The target is an SRPBCC domain-containing protein from Domibacillus; the sequence used is: MNVVITKQVHAPQDLVFSMWTAGNHLLHWWGSPGVKLDVVSIDVKPGGLFHYKQTLPDGQVVYGKFTYHKVESPNKLAFTSSFADEQGETIRAPFNESWPLEVLNTLSFSEENGETTIEIEGLPFNATEEERAVFQSAEEAIKKGFSGTFAQLEAYIENIRS
The binder is a 70-residue minibinder, and its starting sequence, the first reference, is: MSEEEEEEEKFEKFAEYMLERFEKAYEKEKEENGKSDEEGKRKFYRKLYFYFGFGPEFYERLLERMERRR

A model of the two together, with the target as the first chain:
């Protein structure tokens, strides 16, 4: 079962695409609202990684990463997302063994009338039946969480274009 | 049931599922650390919530459910 999210941004397609592929942009908007994000390393090519660190308000730290599968600027981006350790190795979600180890995210970008539409499809990658069911049950929580992150993207784009 | 009510119900069911998982994880952490006060529990749940990135509304919902179970 896939989670599909569609968002629109008042910005050119090449700029919006760069927000997902440039570390100097990602550090300003990627991550849960309220965390400080640091780019540990980034190499945007098939097989490359975006390894990031989130520092919570109370000082606790969590790591994550993208592993890129397809980078076709400015139209298509595909990567698996996962939790990571400080060294960038994939780890299973803490405290929920039934959460998928990796989620495949496929992004499609298109532009019309100066506005870019992003369609994001997320699906469990090489997941068990139980992991797929848990991911499906999380659909609304995933959408709500991403809406917060997307608001950060919109604010960042507005700031750099003003 | 409206579309908004259906989405809220799905969110509620998932939040309850995650609360059970977090409670199990907290009991294991309590065995290792020996603390069981409310502030320690909230800090532990805050850590878990940020691992998944579901946003502050999800976290507040989990805290509310935790308090109702007391």
């Amino acid at each position: 079962m896939n989670v599909v999210i569609t968002k629109q941004v008042h910005a050119p397609q090449d700029l919006v695409f760069s927000m997902w592929t440039a570390g100097n942009h990602l550090l300003h908007w990627w991550g849960s609202p309220g965390v400080k994000l640091d780019v540990v390393s980034i190499d945007v090519k098939p097989g490359g990684l975006f390894h990031y660190k989130q520092t919570l308000p109370d000082g606790q730290v969590v790591y994550g990463k993208f592993t890129y599968h397809k980078v076709e600027s400015p139209n298509k981006l595909a990567f698996t997302s996962s939790f990571a350790d400080e060294q960038g190795e994939t780890i299973r979600a803490p405290f929920n063994e039934s959460w998928p180890l990796e989620v495949l995210n496929t992004l499609s970008f298109s532009e019309e009338n100066g506005e870019t539409t992003i369609e994001i499809e997320g699906l469990p990658f090489n997941a068990t039946e139980e992991e797929r069911a848990v991911f499906q049950s999380a659909e609304e929580a995933i959408k709500k969480g991403f809406s917060g992150t997307f608001a950060q993207l919109e604010a960042y784009i507005e700031n750099i274009r003003s | 049931m409206s579309e908004e009510e259906e989405e809220e119900e799905k969110f509620e069911k998932f939040a309850e599922y995650m609360l059970e998982r977090f409670e199990k994880a907290y009991e294991k952490e309590k065995e290792e650390n020996g603390k069981s006060d409310e502030e320690g529990k909230r800090k532990f749940y805050r850590k878990l919530y940020f691992y998944f990135g579901f946003g502050p509304e999800f976290y507040e919902r989990l805290l509310e459910r935790m308090e109702r179970r007391r």

The site on the target combines three surfaces. A helix presents Ser137, Ala138, Ala141 and Ile142, flanked by the charged Glu140 and Lys144. Strands contribute Gln54, Leu56, Gln60, Val62 and Phe83. Loops add Trp30 to Val35 on one side and Pro94 to Trp99, including Phe95, on the other. The binder's first helix lies along the target helix, its second helix faces the strands and Phe95, and the loop after it, residues 51 to 54, reaches towards Trp99. The structures and the changes in binding described here are all outputs of computational models, not observations, and whether any of these proteins binds in reality is unknown.

Binding by the F50A + F52Q + G53P mutant is predicted to surpass that of the reference. In the starting design, the binder's Phe50 lies against the target's Ser32, Val35, Leu56 and Pro57, and Phe52 against Phe83, Ala93 and Trp99. Ala50 instead makes a backbone hydrogen bond to Gln54 and touches Leu56 and Val62, Gln52 moves to Trp30, and Pro53 meets Trp99, where Gly53 made only slight contact with the target. Proline's greater rigidity may help to settle the loop, though the three effects are not separated. All three substitutions enter the new reference.

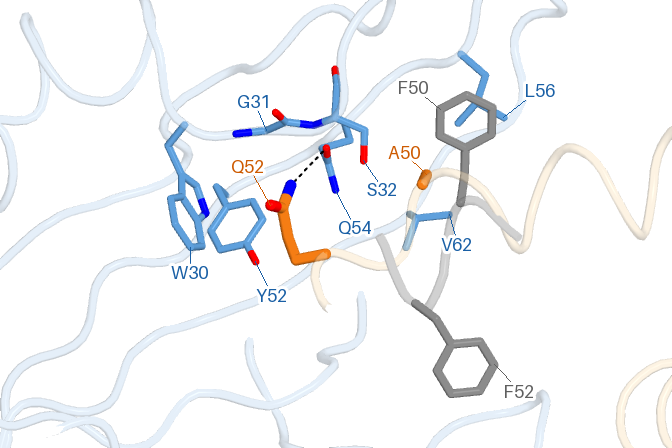
F50A and F52Q in the binder, with the old side chains in gray, the new ones in orange and target residues including Trp30, Gln54, Leu56 and Val62 in blue. Dashes in these pictures mark polar contacts in a single prediction; only those that persist from model to model count as bonds in the text.

The M18E + F22P mutant's computed affinity for the target decreases by a large margin. In the reference, the binder's Met18 contacts the target's Phe95 and Asn96, and Phe22 also contacts Phe95. The model does not settle on a reliable placement for the mutant, so its new contacts cannot be read. Proline tends to interrupt a helix, and glutamate puts a charge beside an aromatic ring; either could contribute. The reference is unchanged.

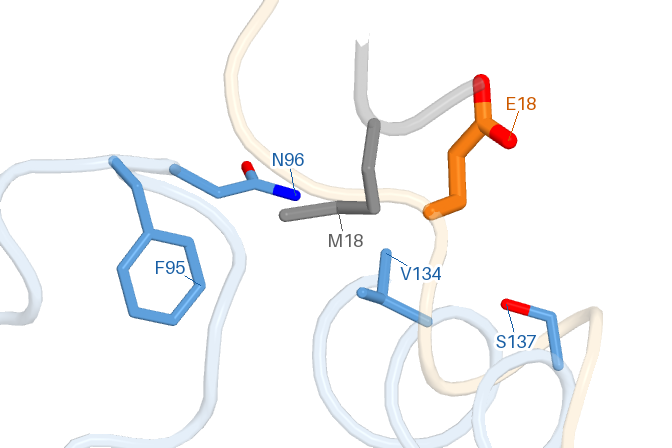
M18E, laid onto the reference pose, near the target's Phe95, Asn96, Val134 and Ser137.

With K43H + K47V + A50N tried on the same reference, binding to the target drops sharply, per the model. Before the change, the binder's Lys43 makes a backbone hydrogen bond to the target's Gln60, Lys47 lies against Gln60 and Val62, and Ala50 pairs through its backbone with Gln54 while touching Leu56 and Val62. The mutant's pose is too uncertain to interpret. Asparagine is larger and more polar than alanine, which may suit Leu56 and Val62 poorly, but the triple change does not isolate it. None of the three is kept.

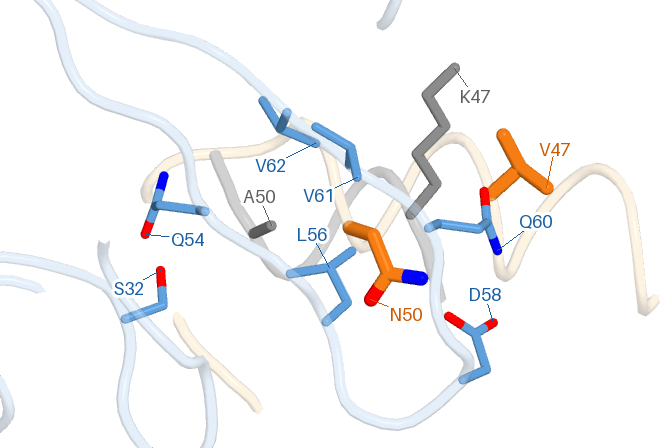
K47V and A50N beside the target's Gln54, Leu56, Gln60 and Val62.

Binding by the K10Y + A50Q + Q52D mutant is predicted to trail that of the reference by a wide margin. The binder's Lys10 rests against the target's Glu140, Ala50 occupies the strand surface at Leu56 and Val62, and Gln52 covers Trp30. No dependable pose emerges for the mutant. One possible reason is again a larger, polar side chain at position 50, though the other two substitutions may matter as much. The reference stands.

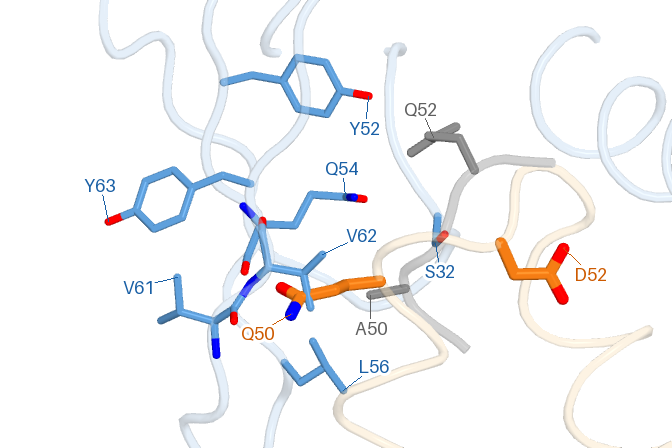
A50Q and Q52D, laid onto the reference pose, near the target's Tyr52, Gln54, Leu56 and Val62.

The L48V + Y49D mutant's affinity for the target is predicted to decrease. Val48 keeps the contact that the binder's Leu48 makes with the target's Phe95. Position 49 changes more: Tyr49 makes a backbone hydrogen bond to Ser32, a side-chain hydrogen bond to the backbone of Pro33, and contacts with Ser32 and Val35, whereas Asp49 only grazes Ser32. The loss of the large aromatic side chain is the likelier cause, although the pair was tested together. Neither substitution is carried forward.

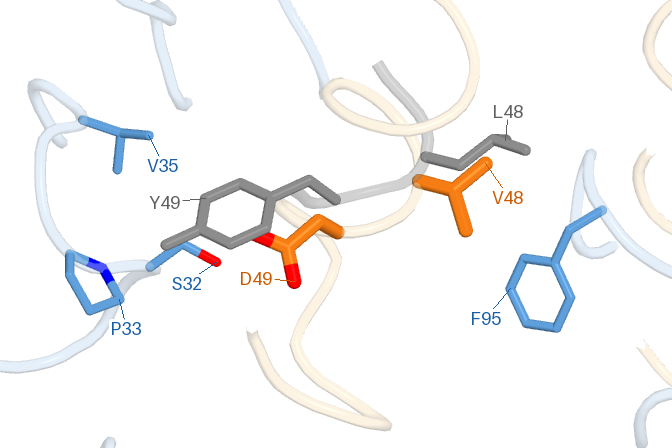
L48V and Y49D beside the target's Ser32, Pro33, Val35 and Phe95.

With K47R + Y49I, binding to the target holds steady, per the model. Arg47 keeps the lysine's contacts with the target's Gln60 and Val62 and adds a side-chain hydrogen bond to Gln60. Ile49 retains the backbone hydrogen bond to Ser32 but gives up the tyrosine's other contacts. Isoleucine is at least uncharged and nonpolar, which may make it easier to accommodate than aspartate. The reference keeps Lys47 and Tyr49.

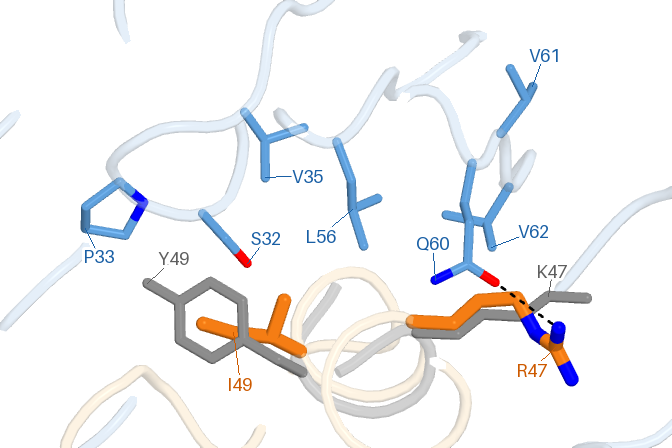
K47R and Y49I near the target's Ser32, Pro33, Val35, Gln60 and Val62.

Binding by the R46K + K47Y + Q52N mutant is predicted to resemble that of the reference. The binder's Arg46 forms a salt bridge with the target's Asp58; Lys46 gives this up and turns to Gln60 and Val62, while the binder's Arg42 takes over the pairing with Asp58. Tyr47 spreads over Val62, Phe83, Ile91, Pro94 and Phe95, and Asn52 remains against Trp30. The replacement salt bridge may offset the lost one. The reference is unchanged.

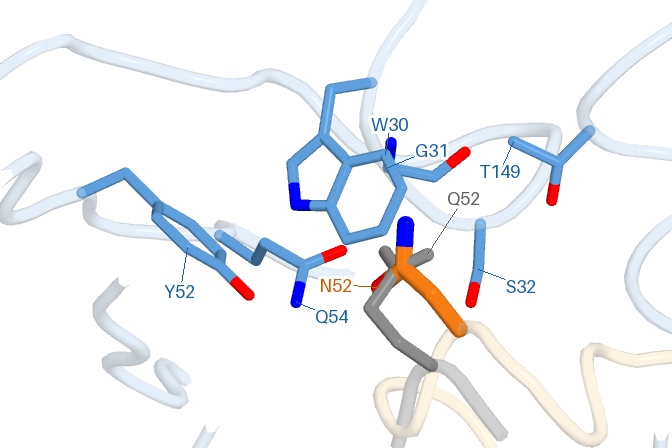
Q52N beside the target's Trp30, Tyr52, Gln54 and Thr149.

The R21S + L48F + F54M mutant's affinity for the target is maintained, according to the prediction. Ser21 forms hydrogen bonds to the target's Asn96 and to the backbone of Phe95, where the binder's Arg21 simply touches Asn96. Phe48 stays on Phe95. Met54 also keeps Phe95 but loses the phenylalanine's contacts with Trp99, Ala138 and Ala141. The new polar contacts may compensate for that loss. No substitution is adopted.

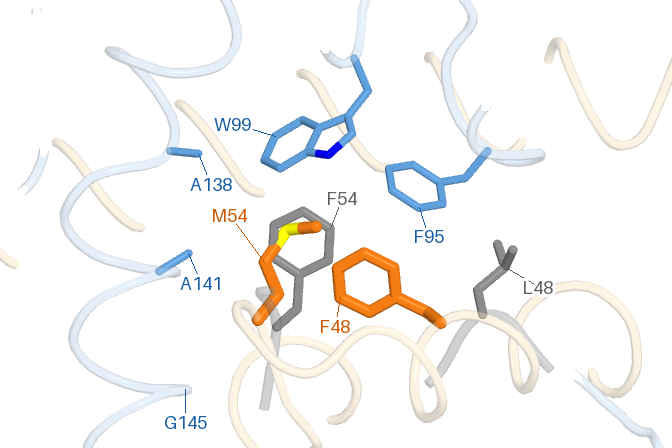
L48F and F54M near the target's Phe95, Trp99, Ala138 and Ala141.

With R46A + K47A, binding to the target rises, per the model. The substitutions remove the salt bridge between the binder's Arg46 and the target's Asp58, as well as Lys47's contacts with Gln60 and Val62. Ala46 now touches Gln60, and Ala47 sits against Phe83 and Pro94. Elsewhere, the binder's Phe14 regains Trp99 and Phe44 regains Phe95. A small nonpolar side chain plausibly suits Phe83 and Pro94 better than a charged lysine. Both alanines join the reference.

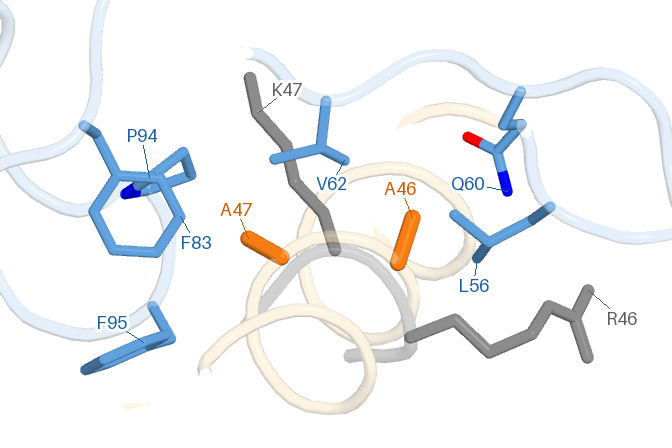
R46A and K47A, with the old binder laid onto the new pose, near the target's Gln60, Val62, Phe83 and Pro94.

Binding by the A47W + P53S mutant is predicted to fall far short of that of the reference. Trp47 gains contact area, reaching the target's Val62, Phe83, Ile91 and Pro94. Ser53, however, makes only marginal contact where the binder's Pro53 rests on Ile142, and hydrogen bonds from Arg21 to Asn96 and from Gln52 to Tyr52 disappear. Tryptophan's bulk may disturb the surrounding fit, but the contacts do not fully explain so large a drop. The reference retains Ala47 and Pro53.

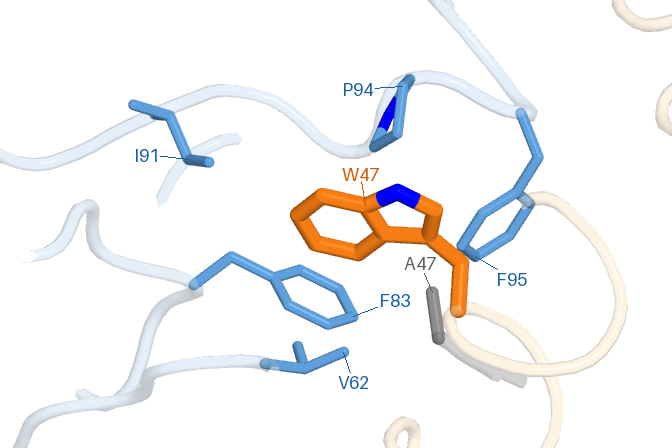
A47W beside the target's Val62, Phe83, Ile91, Pro94 and Phe95.

The F11Q + F44R + L48I mutant's affinity for the target is predicted to decrease greatly. In the reference, the binder's Phe11 covers the target's Glu140, Ala141 and Lys144, while Phe44 and Leu48 both contact Phe95. The mutant has no trustworthy pose. Two nonpolar side chains become polar or charged, a probable disadvantage at these contacts, though no single substitution can be blamed. The reference is unaltered.

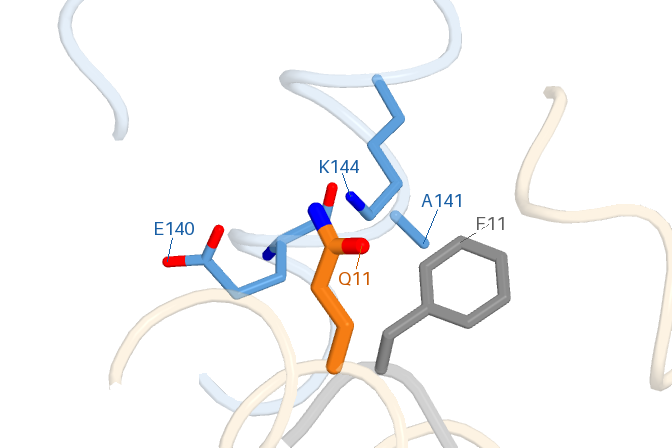
F11Q, laid onto the reference pose, near the target's Glu140, Ala141 and Lys144.

With F11L + F14N + P56K, binding to the target drops steeply, per the model. Leu11 keeps only the target's Glu140. Asn14 scarcely reaches Ser137, whereas the binder's Phe14 also covers Trp99, Ala138 and Ala141. Lys56 loses the proline's contact with Pro33. New contacts from Tyr17 and Met18 to the target helix do not make up the difference. Replacing Phe14 with a smaller, polar residue is a plausible cause, but not an isolated one. All three substitutions are dropped.

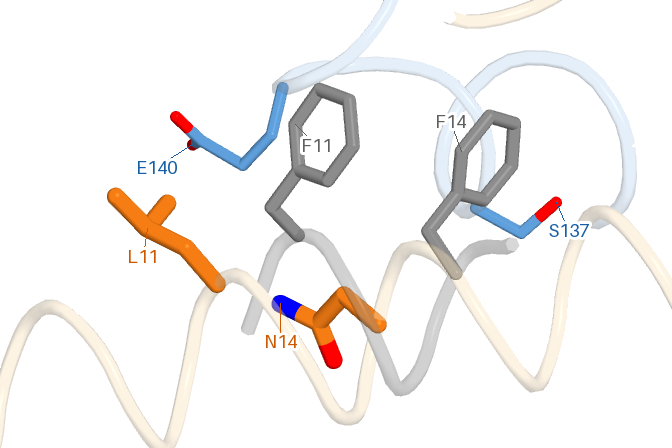
F11L and F14N, with the old binder laid onto the new pose, near the target's Ser137 and Glu140.

Binding by the Y17L + Y51M + Q52V mutant is predicted to trail that of the reference heavily. The binder's Tyr17 hydrogen-bonds to the target's Asn96, and Tyr51 to Trp99 while touching Phe83 and Phe95. Gln52 bonds to the backbone of Trp30 and to Tyr52, and its own backbone pairs with Thr149. The mutant's pose is unreliable, but its three nonpolar side chains are poorly equipped to replace those hydrogen bonds, which may explain the loss. The reference remains as it was.

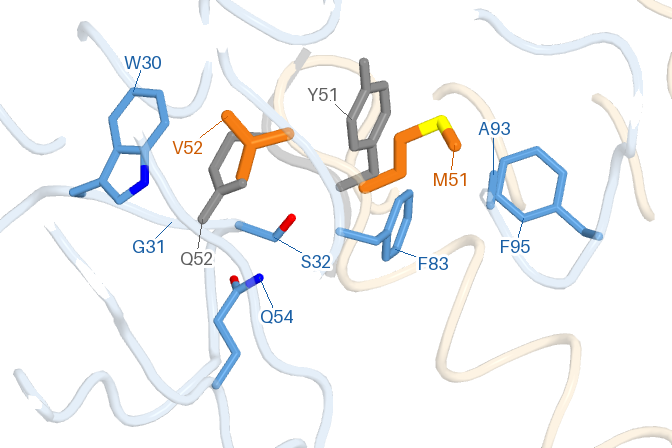
Y51M and Q52V near the target's Trp30, Gln54, Phe83 and Phe95.

The A47W + P53Q mutant's affinity for the target decreases greatly in the prediction. Here Trp47 finds no lasting contact with the target, and Gln53 only skims the helix around Ile142 and Phe146. The binder's Tyr17 also loses its hydrogen bond to Asn96, and Tyr49 its bond to the backbone of Pro33. A polar glutamine may suit Ile142 less well than proline does, yet the tryptophan could equally be responsible. The reference does not change.

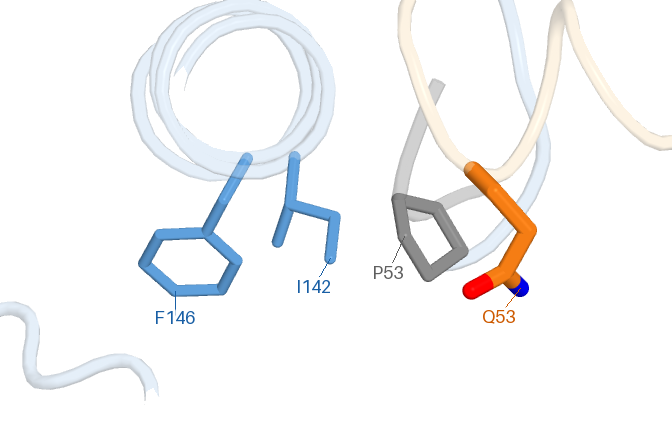
P53Q beside the target's Ile142 and Phe146.

With F11L + F44V, binding to the target rises, per the model. Leu11 preserves the phenylalanine's contacts with the target's Glu140, Ala141 and Lys144, and Val44 stays on Phe95. The binder's Ala25 also reaches Phe95, and Glu57 forms a salt bridge with Lys144, while Phe14 loses Trp99. Both new side chains are smaller but still nonpolar, which may ease the packing without giving up its character. Both enter the reference.

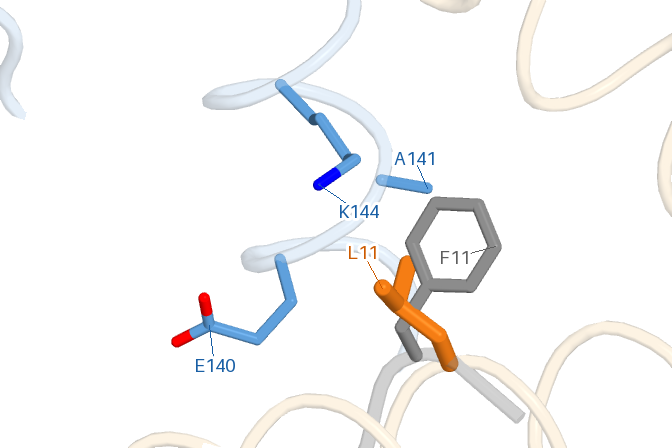
F11L near the target's Glu140, Ala141 and Lys144.

Binding by the K43N + Q52R mutant is predicted to fall well below that of the reference. The binder's Lys43 has only a slight contact with the target's Gln60, whereas Gln52 holds its hydrogen bonds to Trp30, Tyr52 and Thr149. The pose of the mutant cannot be trusted. Arginine is larger than glutamine and charged, so it may not fit the same setting, although K43N is not excluded as a cause. Neither substitution is retained.

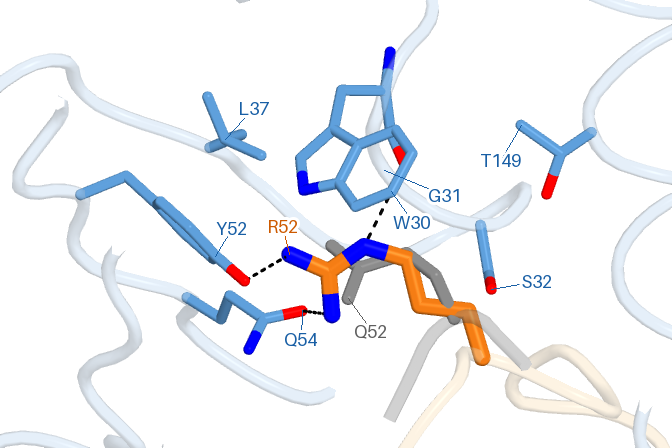
Q52R near the target's Trp30, Tyr52, Gln54 and Thr149.

The K10E + P56L mutant's affinity for the target is maintained, per the prediction. Glu10 still lies against the target's Glu140 despite the like charge, and Leu56 keeps the proline's contact with Pro33. Leucine is nonpolar, as proline is, which may be why position 56 tolerates it. The contacts do not show why the charge reversal at position 10 costs so little. The reference keeps Lys10 and Pro56.

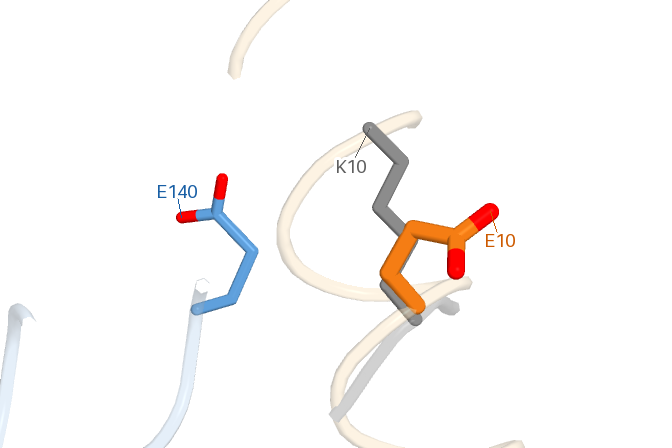
K10E beside the target's Glu140.

The overall best design is therefore the reference that carries F11L, F44V, R46A, K47A, F50A, F52Q and G53P, and it is predicted to bind far better than the starting design. Its sequence is: MSEEEEEEEKLEKFAEYMLERFEKAYEKEKEENGKSDEEGKRKVYAALYAYQPFGPEFYERLLERMERRR

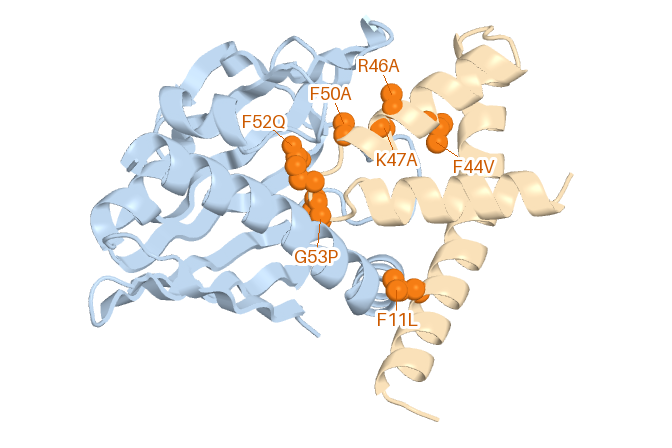
The whole complex, with the target in pale blue, the binder in pale orange and the side chains that differ from the starting design as orange spheres.

Taken together, the predictions favor a binder that meets this target with modest nonpolar side chains and a few well-placed polar ones. Against the target helix, position 11 appears to want a nonpolar residue, with leucine sufficient, and Phe14 seems worth keeping. Around Phe95, valine at position 44 and leucine at 48 serve well; the mutant with arginine at 44 fares badly, though in company. Facing the strands, alanine is favored at 46, 47 and 50. Position 47 also accepts arginine or tyrosine without apparent loss, but both mutants with tryptophan there fail, each time alongside a change at Pro53. Larger polar residues at position 50 likewise appear only in failing combinations.

At position 49, tyrosine is the best-supported choice, isoleucine is tolerated and aspartate is suspect. In the loop, Tyr51 and Gln52 supply hydrogen bonds; asparagine at 52 is tolerated, while aspartate, valine and arginine all occur in mutants predicted to be much weaker. Proline is favored at 53, and a nonpolar residue at 56. The charged partners in the best design are Arg42 for the target's Asp58, Lys28 for Glu97 and Glu57 for Lys144. What the predictions advise against is polar or charged side chains facing Phe95 or the nonpolar strand surface, and proline within the first helix. Because nearly every such warning rests on substitutions made together, each is best treated as a hypothesis to be tested singly.